# Fitting an antibody to the loops and helices of a phage protein

The surface that this antibody Fv covered on its target, a phage protein, consisted of loops flanked by helices, with hydrophobic side chains lying among polar and charged ones.

Target sequence: MTIFETATREKFRYPSTKGQLTTEQLWELPLTAKSGFSLDDVAKAVNAELKAIDTESFVATETNPAKATLETKLEVVKHVIAIRLAEDQAAKAVAAKKLEKEKLIAVLGRKQDAVLENLTEAELLARINNL

Starting antibody: VH: EVQLVQSGGGLVQPGRSLRLSCTASGFTFKYSNMSWVRQAPGKGLEWVGFIGSKAFGGTTEYAASVKGRFTISRDDSKSIAYLQMNSLKTEDTAVYYCTRMELIDAYWGQGTLVTVSS VL: DVVMTQSPLSLPVTPGEPASISCRSSQSLVDSDGYTFLDWYLQKPGQSPQLLIYLVSKLASGVPDRFSGSGSGTDFTLKISRVEAEDVGVYYCMQRGLSNTYTFGPGTKVDIK

Structure prediction before any mutation:
Amino acid sequence: MTIFETATREKFRYPSTKGQLTTEQLWELPLTAKSGFSLDDVAKAVNAELKAIDTESFVATETNPAKATLETKLEVVKHVIAIRLAEDQAAKAVAAKKLEKEKLIAVLGRKQDAVLENLTEAELLARINNL
Amino acid sequence: EVQLVQSGGGLVQPGRSLRLSCTASGFTFKYSNMSWVRQAPGKGLEWVGFIGSKAFGGTTEYAASVKGRFTISRDDSKSIAYLQMNSLKTEDTAVYYCTRMELIDAYWGQGTLVTVSS
Amino acid sequence: DVVMTQSPLSLPVTPGEPASISCRSSQSLVDSDGYTFLDWYLQKPGQSPQLLIYLVSKLASGVPDRFSGSGSGTDFTLKISRVEAEDVGVYYCMQRGLSNTYTFGPGTKVDIK
């Protein structure tokens, strides 16, 4: 069972400064924010809660379902962060290629103008008259 | 099902105190920010204050009209939010709502009337 | 302190026709991260308020698409494309993104004329 199937079936909720979030809402958050309303802030809050459980008992047991739930919640948030980082890097790569293409088109245009400027007056008149 | 069941309220004299309770069920109370909103008879909604989840410090904020007189608290083990109202004035007469204001949803209690009259 | 105003304060409507409510804030509601936490609530007669719209323009769960929100900065609008009899009540805008405080507008009473 995938972590998203678990999150959906168990109706996971995530803490935020604006109240509880659904798993779907995680995708709408920014990676970081000055306001404290971000994926990073959600991850920190879930992680802090997980760490607090680890310090409540000196006896580790495999029967702590609250810890397992928090571990899965943190895994979901980390997965969303990883995908969002990858999407941001892909978008930056596309924008960089577009900018380079625009620069090359501008250079081509200047080279084409230079060729026209090297034509003799007769050659220019011939091209005009052939329009 | 999400429920907010309010208790407390009633008639009190000016200068006295009253505590309202809001018992929550059907959601993870400890992750919720809880607000109090009041409505004077025939008037609009007025935000009173809120208490944040402990995950974000459990901070409280209050409207200027009640700051220093009202205190909001929570008991996450019992899923109860409280509004302690001190030094009550006649202008505090209103229906008081507890509300859970999430990003995409809001849930409101049934309202509790507080009448401050000599 | 943020002051919220609404116009009109009373809005008689004819069922089937559009309605529009304006909300203004005393200062920009755009926070340092570009969010605008401006919500709209409806309080039907005898009921607790219910959320209609959050983040300026997003519909809350179960809210019909005849409701829409728009605006930016200090000026916001709620529109009902075709008013129905069940839409009667008082509409409030509310900000919750600035100064760690929440502020309601004064309300707009929508009635059937």

All structures and outcomes were computed, not measured, with each mutation's effect inferred from a model's assessment of the predicted interface. Numbering is sequential along each chain, and antibody residues are marked heavy or light.

## The heavy-chain loops and the patch around target Phe37

Step 1 combined heavy Ala55Ile, Leu103Tyr and Ile104Asp, and the modelled interaction became much stronger. In CDR-H2, heavy Ile55 rested against target Ala45, which alanine had only grazed. In CDR-H3, heavy Tyr103 kept leucine's backbone hydrogen bond to target Lys18 and its packing against Leu21 and Phe37, while also reaching target Gln25 and hydrogen-bonding to Glu28. Heavy Asp104 replaced packing against target Gln25 with a hydrogen bond, and light Lys58 gained a salt bridge to target Glu28. No mutation could be credited alone, and all three were carried forward.

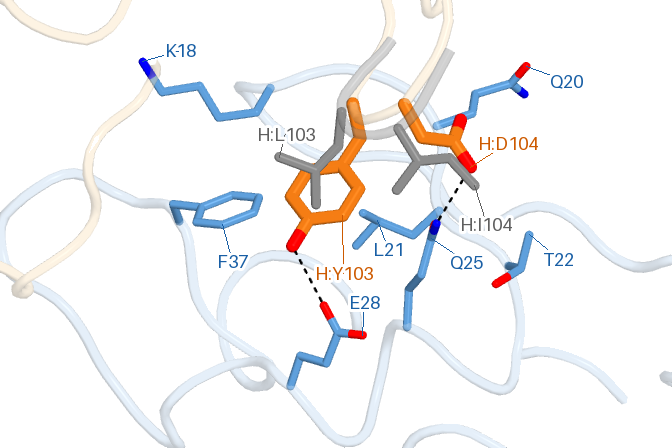
Heavy Leu103Tyr and Ile104Asp near target Lys18, Leu21, Gln25, Glu28 and Phe37, with old side chains gray, new ones orange and target residues blue. Only one of the repeated predictions is pictured each time, with dashes for its possible hydrogen bonds; the discussion ignores those that don't recur across predictions.

Step 2, light Phe37Lys in CDR-L1, was predicted to destabilize the complex greatly. The ring had lain against target Lys18 and Phe37, whereas the lysine variant could not be placed reliably. Replacing hydrophobic packing with a positive charge beside another lysine was a plausible cause.

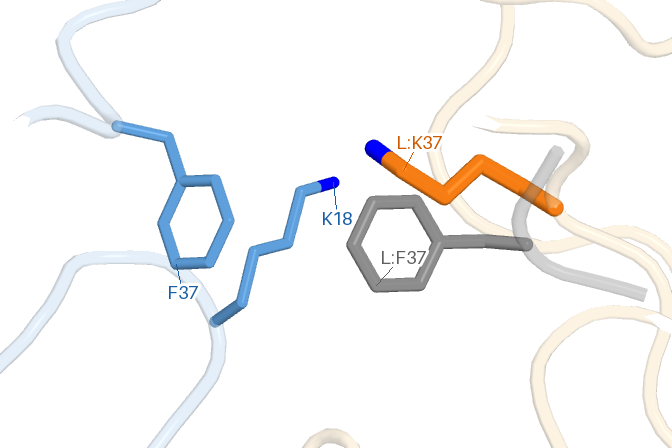
Light Phe37Lys, laid onto the earlier design's pose, beside target Lys18 and Phe37.

Step 3 paired heavy Phe56Thr with light Lys58Arg and left predicted stability about the same. Threonine retained target Pro15 and Ser16 but lost Thr17 and Ala45, perhaps offset by heavy Ile55 reaching target Pro15 and Glu49. Arginine preserved the salt bridge from CDR-L2 to target Glu28. Neither mutation was kept.

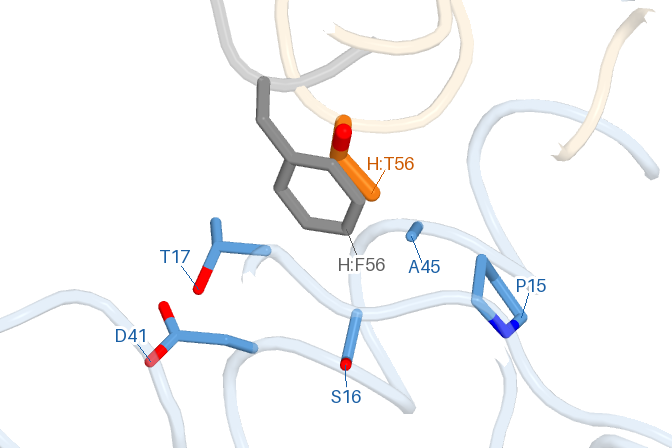
Heavy Phe56Thr beside target Pro15, Ser16, Thr17 and Ala45.

With heavy Tyr103Asp in step 4, the modelled interaction got much weaker. Aspartate held none of tyrosine's contacts, the antibody shifted, and neighbouring bonds to target Gln25 and Glu28 disappeared. A short acid probably suited neither the hydrophobic patch nor the negative charge of target Glu28.

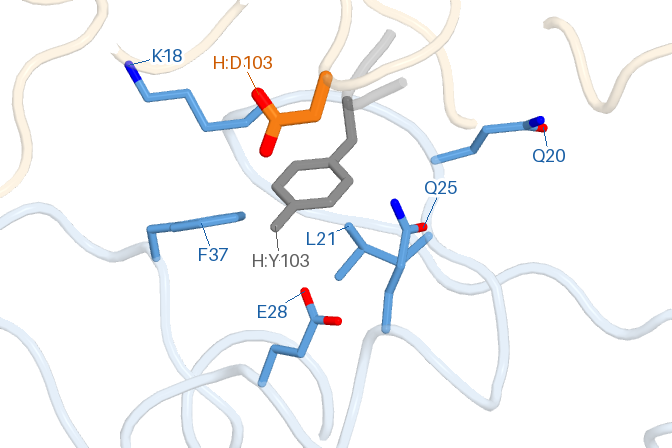
Heavy Tyr103Asp near target Leu21, Gln25, Glu28 and Phe37.

Step 5, light Tyr35Ala in CDR-L1, made little difference to the modelled interaction and was not retained. It removed packing against target Pro30 and Phe37 and a hydrogen bond to the Glu28 backbone. Either these were dispensable, or heavy Tyr31 compensated through new contacts with target Arg13, Tyr14 and Lys73.

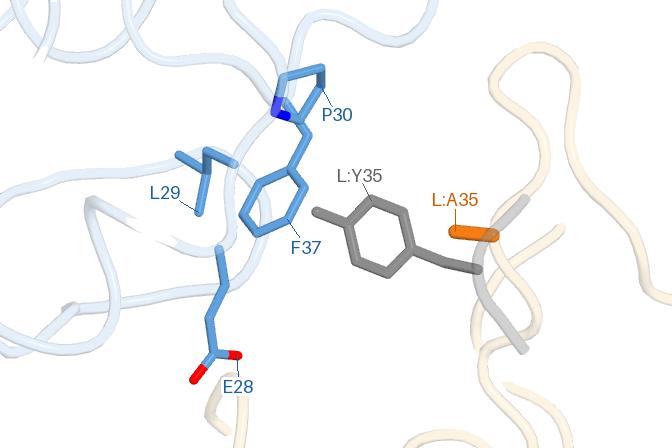
Light Tyr35Ala beside target Glu28, Pro30 and Phe37.

Heavy Tyr103Lys, in step 6, was predicted to destabilize the complex severely. Lysine touched target Leu21 and formed a salt bridge with Glu28, but lost the Lys18 backbone bond and the packing against Gln25 and Phe37. Light Lys58 also lost its own bridge. Complementary charge apparently could not replace the ring.

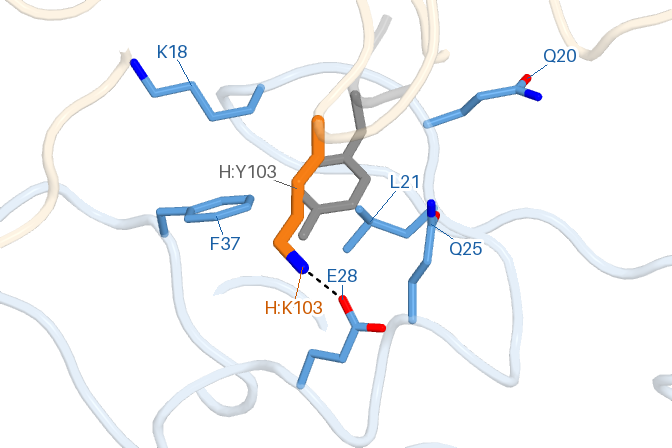
Heavy Tyr103Lys near target Lys18, Leu21, Glu28 and Phe37.

Step 7 brought together heavy Glu102Phe, heavy Asp104His and light Phe37Gln, and the modelled interaction weakened sharply. The former residues had, respectively, bonded to the target's Gln20 backbone, bonded to its Gln25, and lain against its Lys18 and Phe37. No dependable arrangement emerged for the variant, so the loss could not be traced to one mutation.

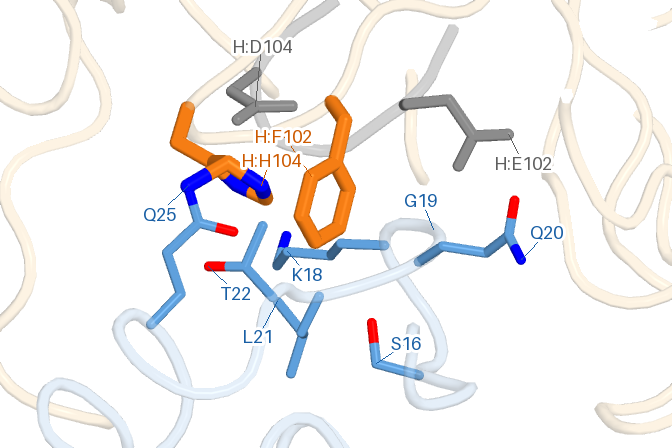
Heavy Glu102Phe and Asp104His near target Gly19, Gln20 and Gln25.

After light Asp33Ser in step 8, predicted stability was essentially unchanged. Serine preserved the hydrogen bond to target Ser35 and added one to the Phe37 backbone, suggesting that this CDR-L1 position did not require a charge. The best design so far kept its aspartate.

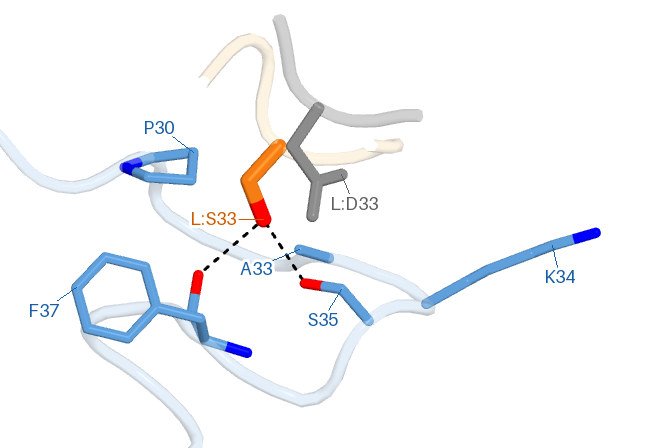
Light Asp33Ser beside target Lys34, Ser35 and Phe37.

Step 9 combined heavy Tyr103Asp with light Arg96Tyr in CDR-L3, and the modelled interaction got weaker. Both positions lost their backbone hydrogen bonds to target Lys18. The antibody sat differently, with aspartate merely brushing the target loop from Pro30 to Lys34 and the new tyrosine grazing Lys34. Removing the heavy-chain ring had probably loosened an anchor.

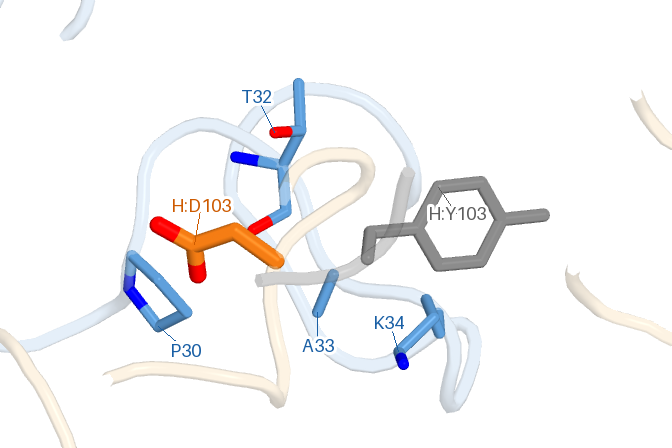
Heavy Tyr103Asp, with the old antibody laid onto the new pose, near target Pro30, Thr32, Ala33 and Lys34.

Light Phe37Ile, in step 10, left the modelled interaction about as strong and was not adopted. Isoleucine still leaned on target Lys18, though no longer on target Phe37. That lysine gained salt bridges to light Asp31 and Asp33 while losing its bond to light Arg96. Together with step 2, this suggested that hydrophobicity mattered more here than aromaticity.

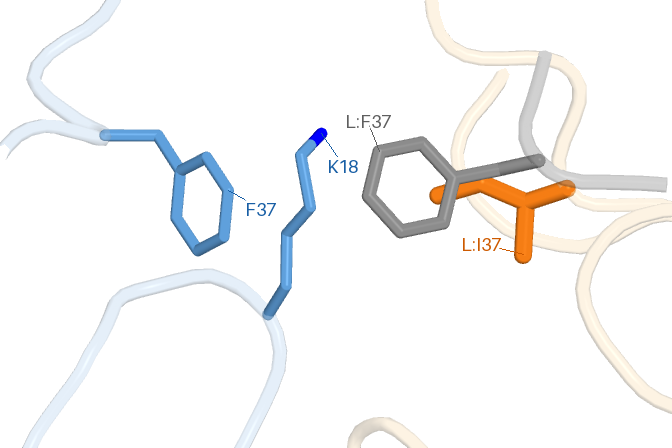
Light Phe37Ile beside target Lys18 and Phe37.

## CDR-H3 and the loop around target Gln20

Step 11, heavy Ile55Gln with Glu102Tyr, was predicted to destabilize the complex substantially. Glutamine exchanged contact with target Ala45 for packing against Pro15 and a hydrogen bond to Glu49. Tyrosine covered target Gly19 and Gln20 but lost glutamate's bond to the Gln20 backbone. As in step 7, a ring at heavy position 102 may have fitted poorly, although neither step isolated it.

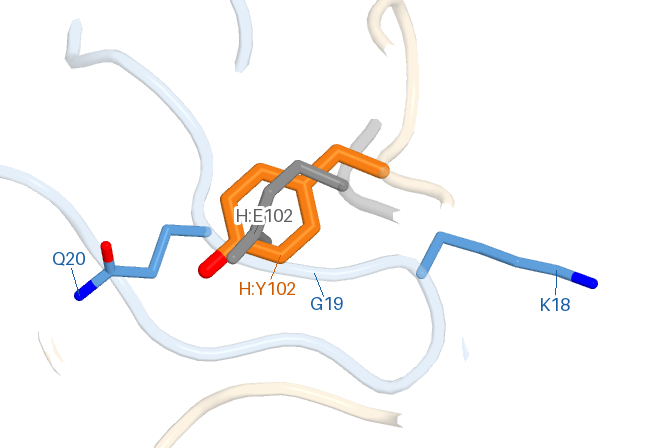
Heavy Glu102Tyr beside target Lys18, Gly19 and Gln20.

Step 12, heavy Arg100Asn, was predicted to stabilize the complex and became part of the best design so far. Arginine had hydrogen-bonded to target Gln20, whereas asparagine made no lasting contact, so local contacts did not explain the gain. The effect may have been indirect, since heavy Tyr31 now reached target Arg13, Tyr14 and Lys73, but those contacts had also appeared without a net benefit in steps 5 and 6.

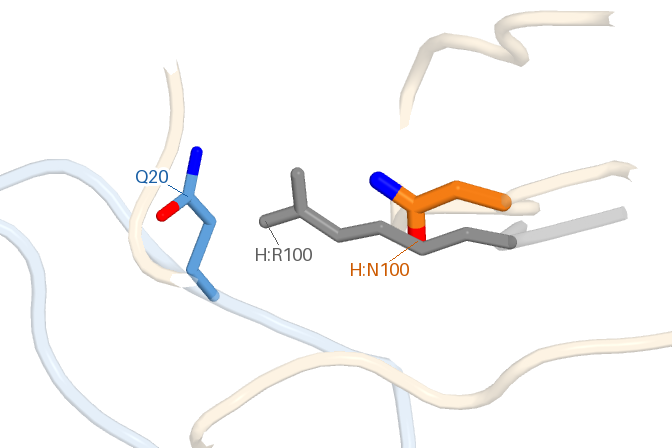
Heavy Arg100Asn near target Gln20.

Heavy Tyr103Gln followed in step 13 and weakened the modelled interaction. Glutamine maintained none of tyrosine's contacts, and light Arg96 lost its bond to target Lys18. Even without a charge, a flexible polar side chain seemed a poor match for target Leu21 and Phe37.

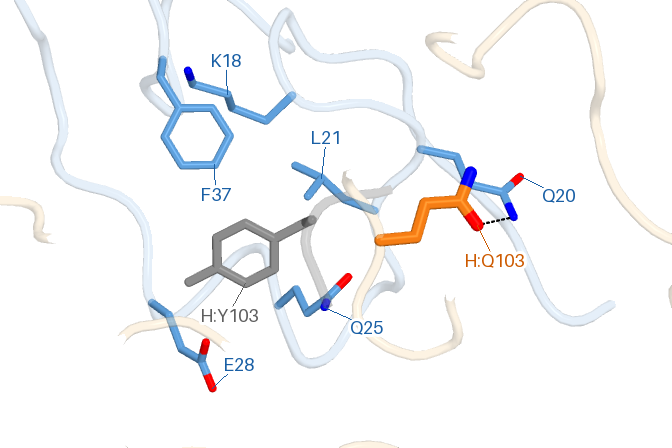
Heavy Tyr103Gln near target Lys18, Leu21, Glu28 and Phe37.

## Target Pro15, Gln20 and the neighbouring helices

In step 14, heavy Phe27Leu, Tyr31Val and Phe56Thr together were predicted to destabilize the complex. In CDR-H1, leucine lost a faint contact with target Gln20, and valine only skimmed target Pro15, Gln20 and Glu49, where tyrosine had packed. Threonine retained just target Ser16, and heavy Lys30 lost its salt bridge to target Glu49. Since step 3 had tolerated that threonine, losing heavy Tyr31 was a likely but unproven cause.

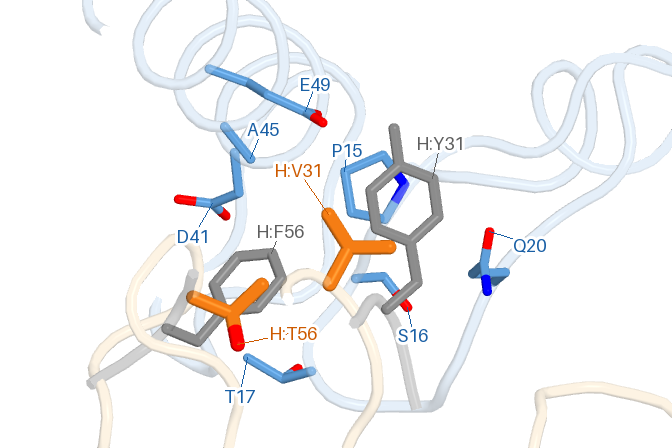
Heavy Tyr31Val and Phe56Thr near target Pro15, Ser16, Gln20 and Glu49.

Step 15 joined heavy Asn33Thr to Phe56Lys and gave a far weaker modelled interaction. Threonine lost asparagine's hydrogen bond to the target's Thr17 backbone, while lysine kept target Pro15 and Ser16 but gave up Thr17 and Ala45. Both mutations loosened the hold on the same loop, which may have compounded their effects.

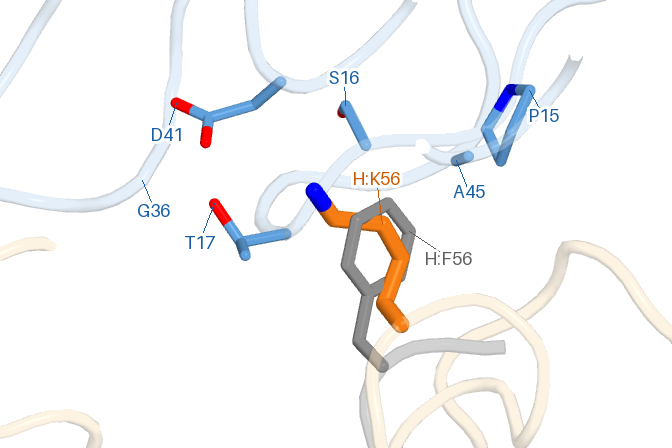
Heavy Phe56Lys beside target Pro15, Ser16, Thr17 and Ala45.

With heavy Glu102Asp and Asp104Ser in step 16, the modelled interaction got stronger, and both were carried forward. The shorter acid nestled against target Gly19 and Gln20, bonding to the Gln20 side chain instead of its backbone. Serine preserved the bond to target Gln25. Heavy Tyr31 gained a backbone bond to target Gln20, although light Asp33 lost some contacts along target Ala33 to Ser35. Smaller polar residues may have let CDR-H3 fit more closely.

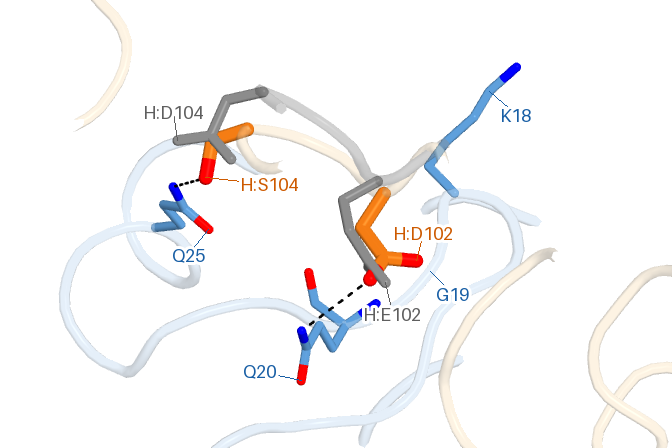
Heavy Glu102Asp and Asp104Ser beside target Gly19, Gln20 and Gln25.

Step 17, heavy Tyr31Glu, was predicted to destabilize the complex relative to the best design so far. Glutamate still touched target Pro15 and bonded to Gln20, but lost the packing against Arg13 and Tyr14 and the bonds to Glu49 and Lys73. Its negative charge lay near target Glu49, so repulsion probably added to the cost.

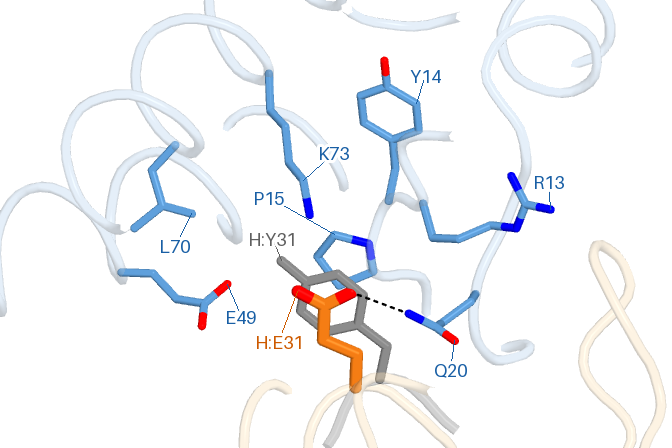
Heavy Tyr31Glu among target Arg13, Tyr14, Pro15, Gln20, Glu49 and Lys73.

## The whole interface

The best design overall came from step 16, with a modelled interaction far stronger than at the start and a confidently predicted interface. It carried heavy Ala55Ile, Arg100Asn, Glu102Asp, Leu103Tyr and Ile104Ser, with the light chain unchanged.

Final antibody: VH: EVQLVQSGGGLVQPGRSLRLSCTASGFTFKYSNMSWVRQAPGKGLEWVGFIGSKIFGGTTEYAASVKGRFTISRDDSKSIAYLQMNSLKTEDTAVYYCTNMDYSDAYWGQGTLVTVSS VL: DVVMTQSPLSLPVTPGEPASISCRSSQSLVDSDGYTFLDWYLQKPGQSPQLLIYLVSKLASGVPDRFSGSGSGTDFTLKISRVEAEDVGVYYCMQRGLSNTYTFGPGTKVDIK

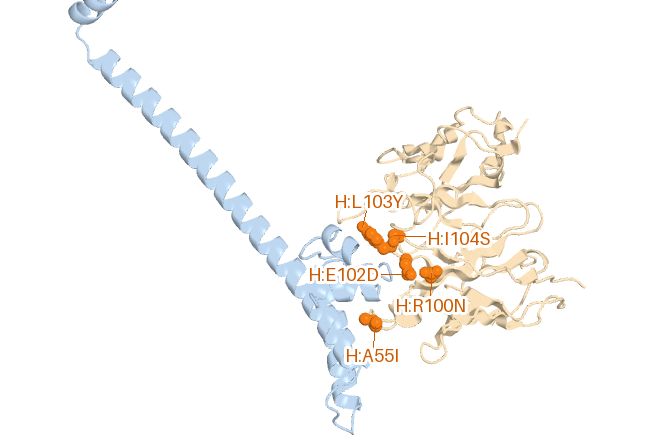
The final complex, with the target pale blue, the antibody pale orange and side chains that differ from the start as orange spheres.

The predictions favored tyrosine anchors that combined packing with hydrogen bonding: heavy Tyr103 across target Leu21, Phe37 and Glu28, and heavy Tyr31 between target Pro15, Gln20 and Glu49. They also favored a hydrophobic residue at light 37 and asparagine over arginine at heavy 100. Evidence from combined mutations supported isoleucine at heavy 55, small polar residues at heavy 102 and 104, and keeping heavy Asn33. Light positions 33 and 35 tolerated smaller side chains.

The changes to avoid, by these predictions, were aspartate, lysine or glutamine at heavy 103, glutamate at heavy 31, lysine at light 37 and, less certainly, aromatic rings at heavy 102.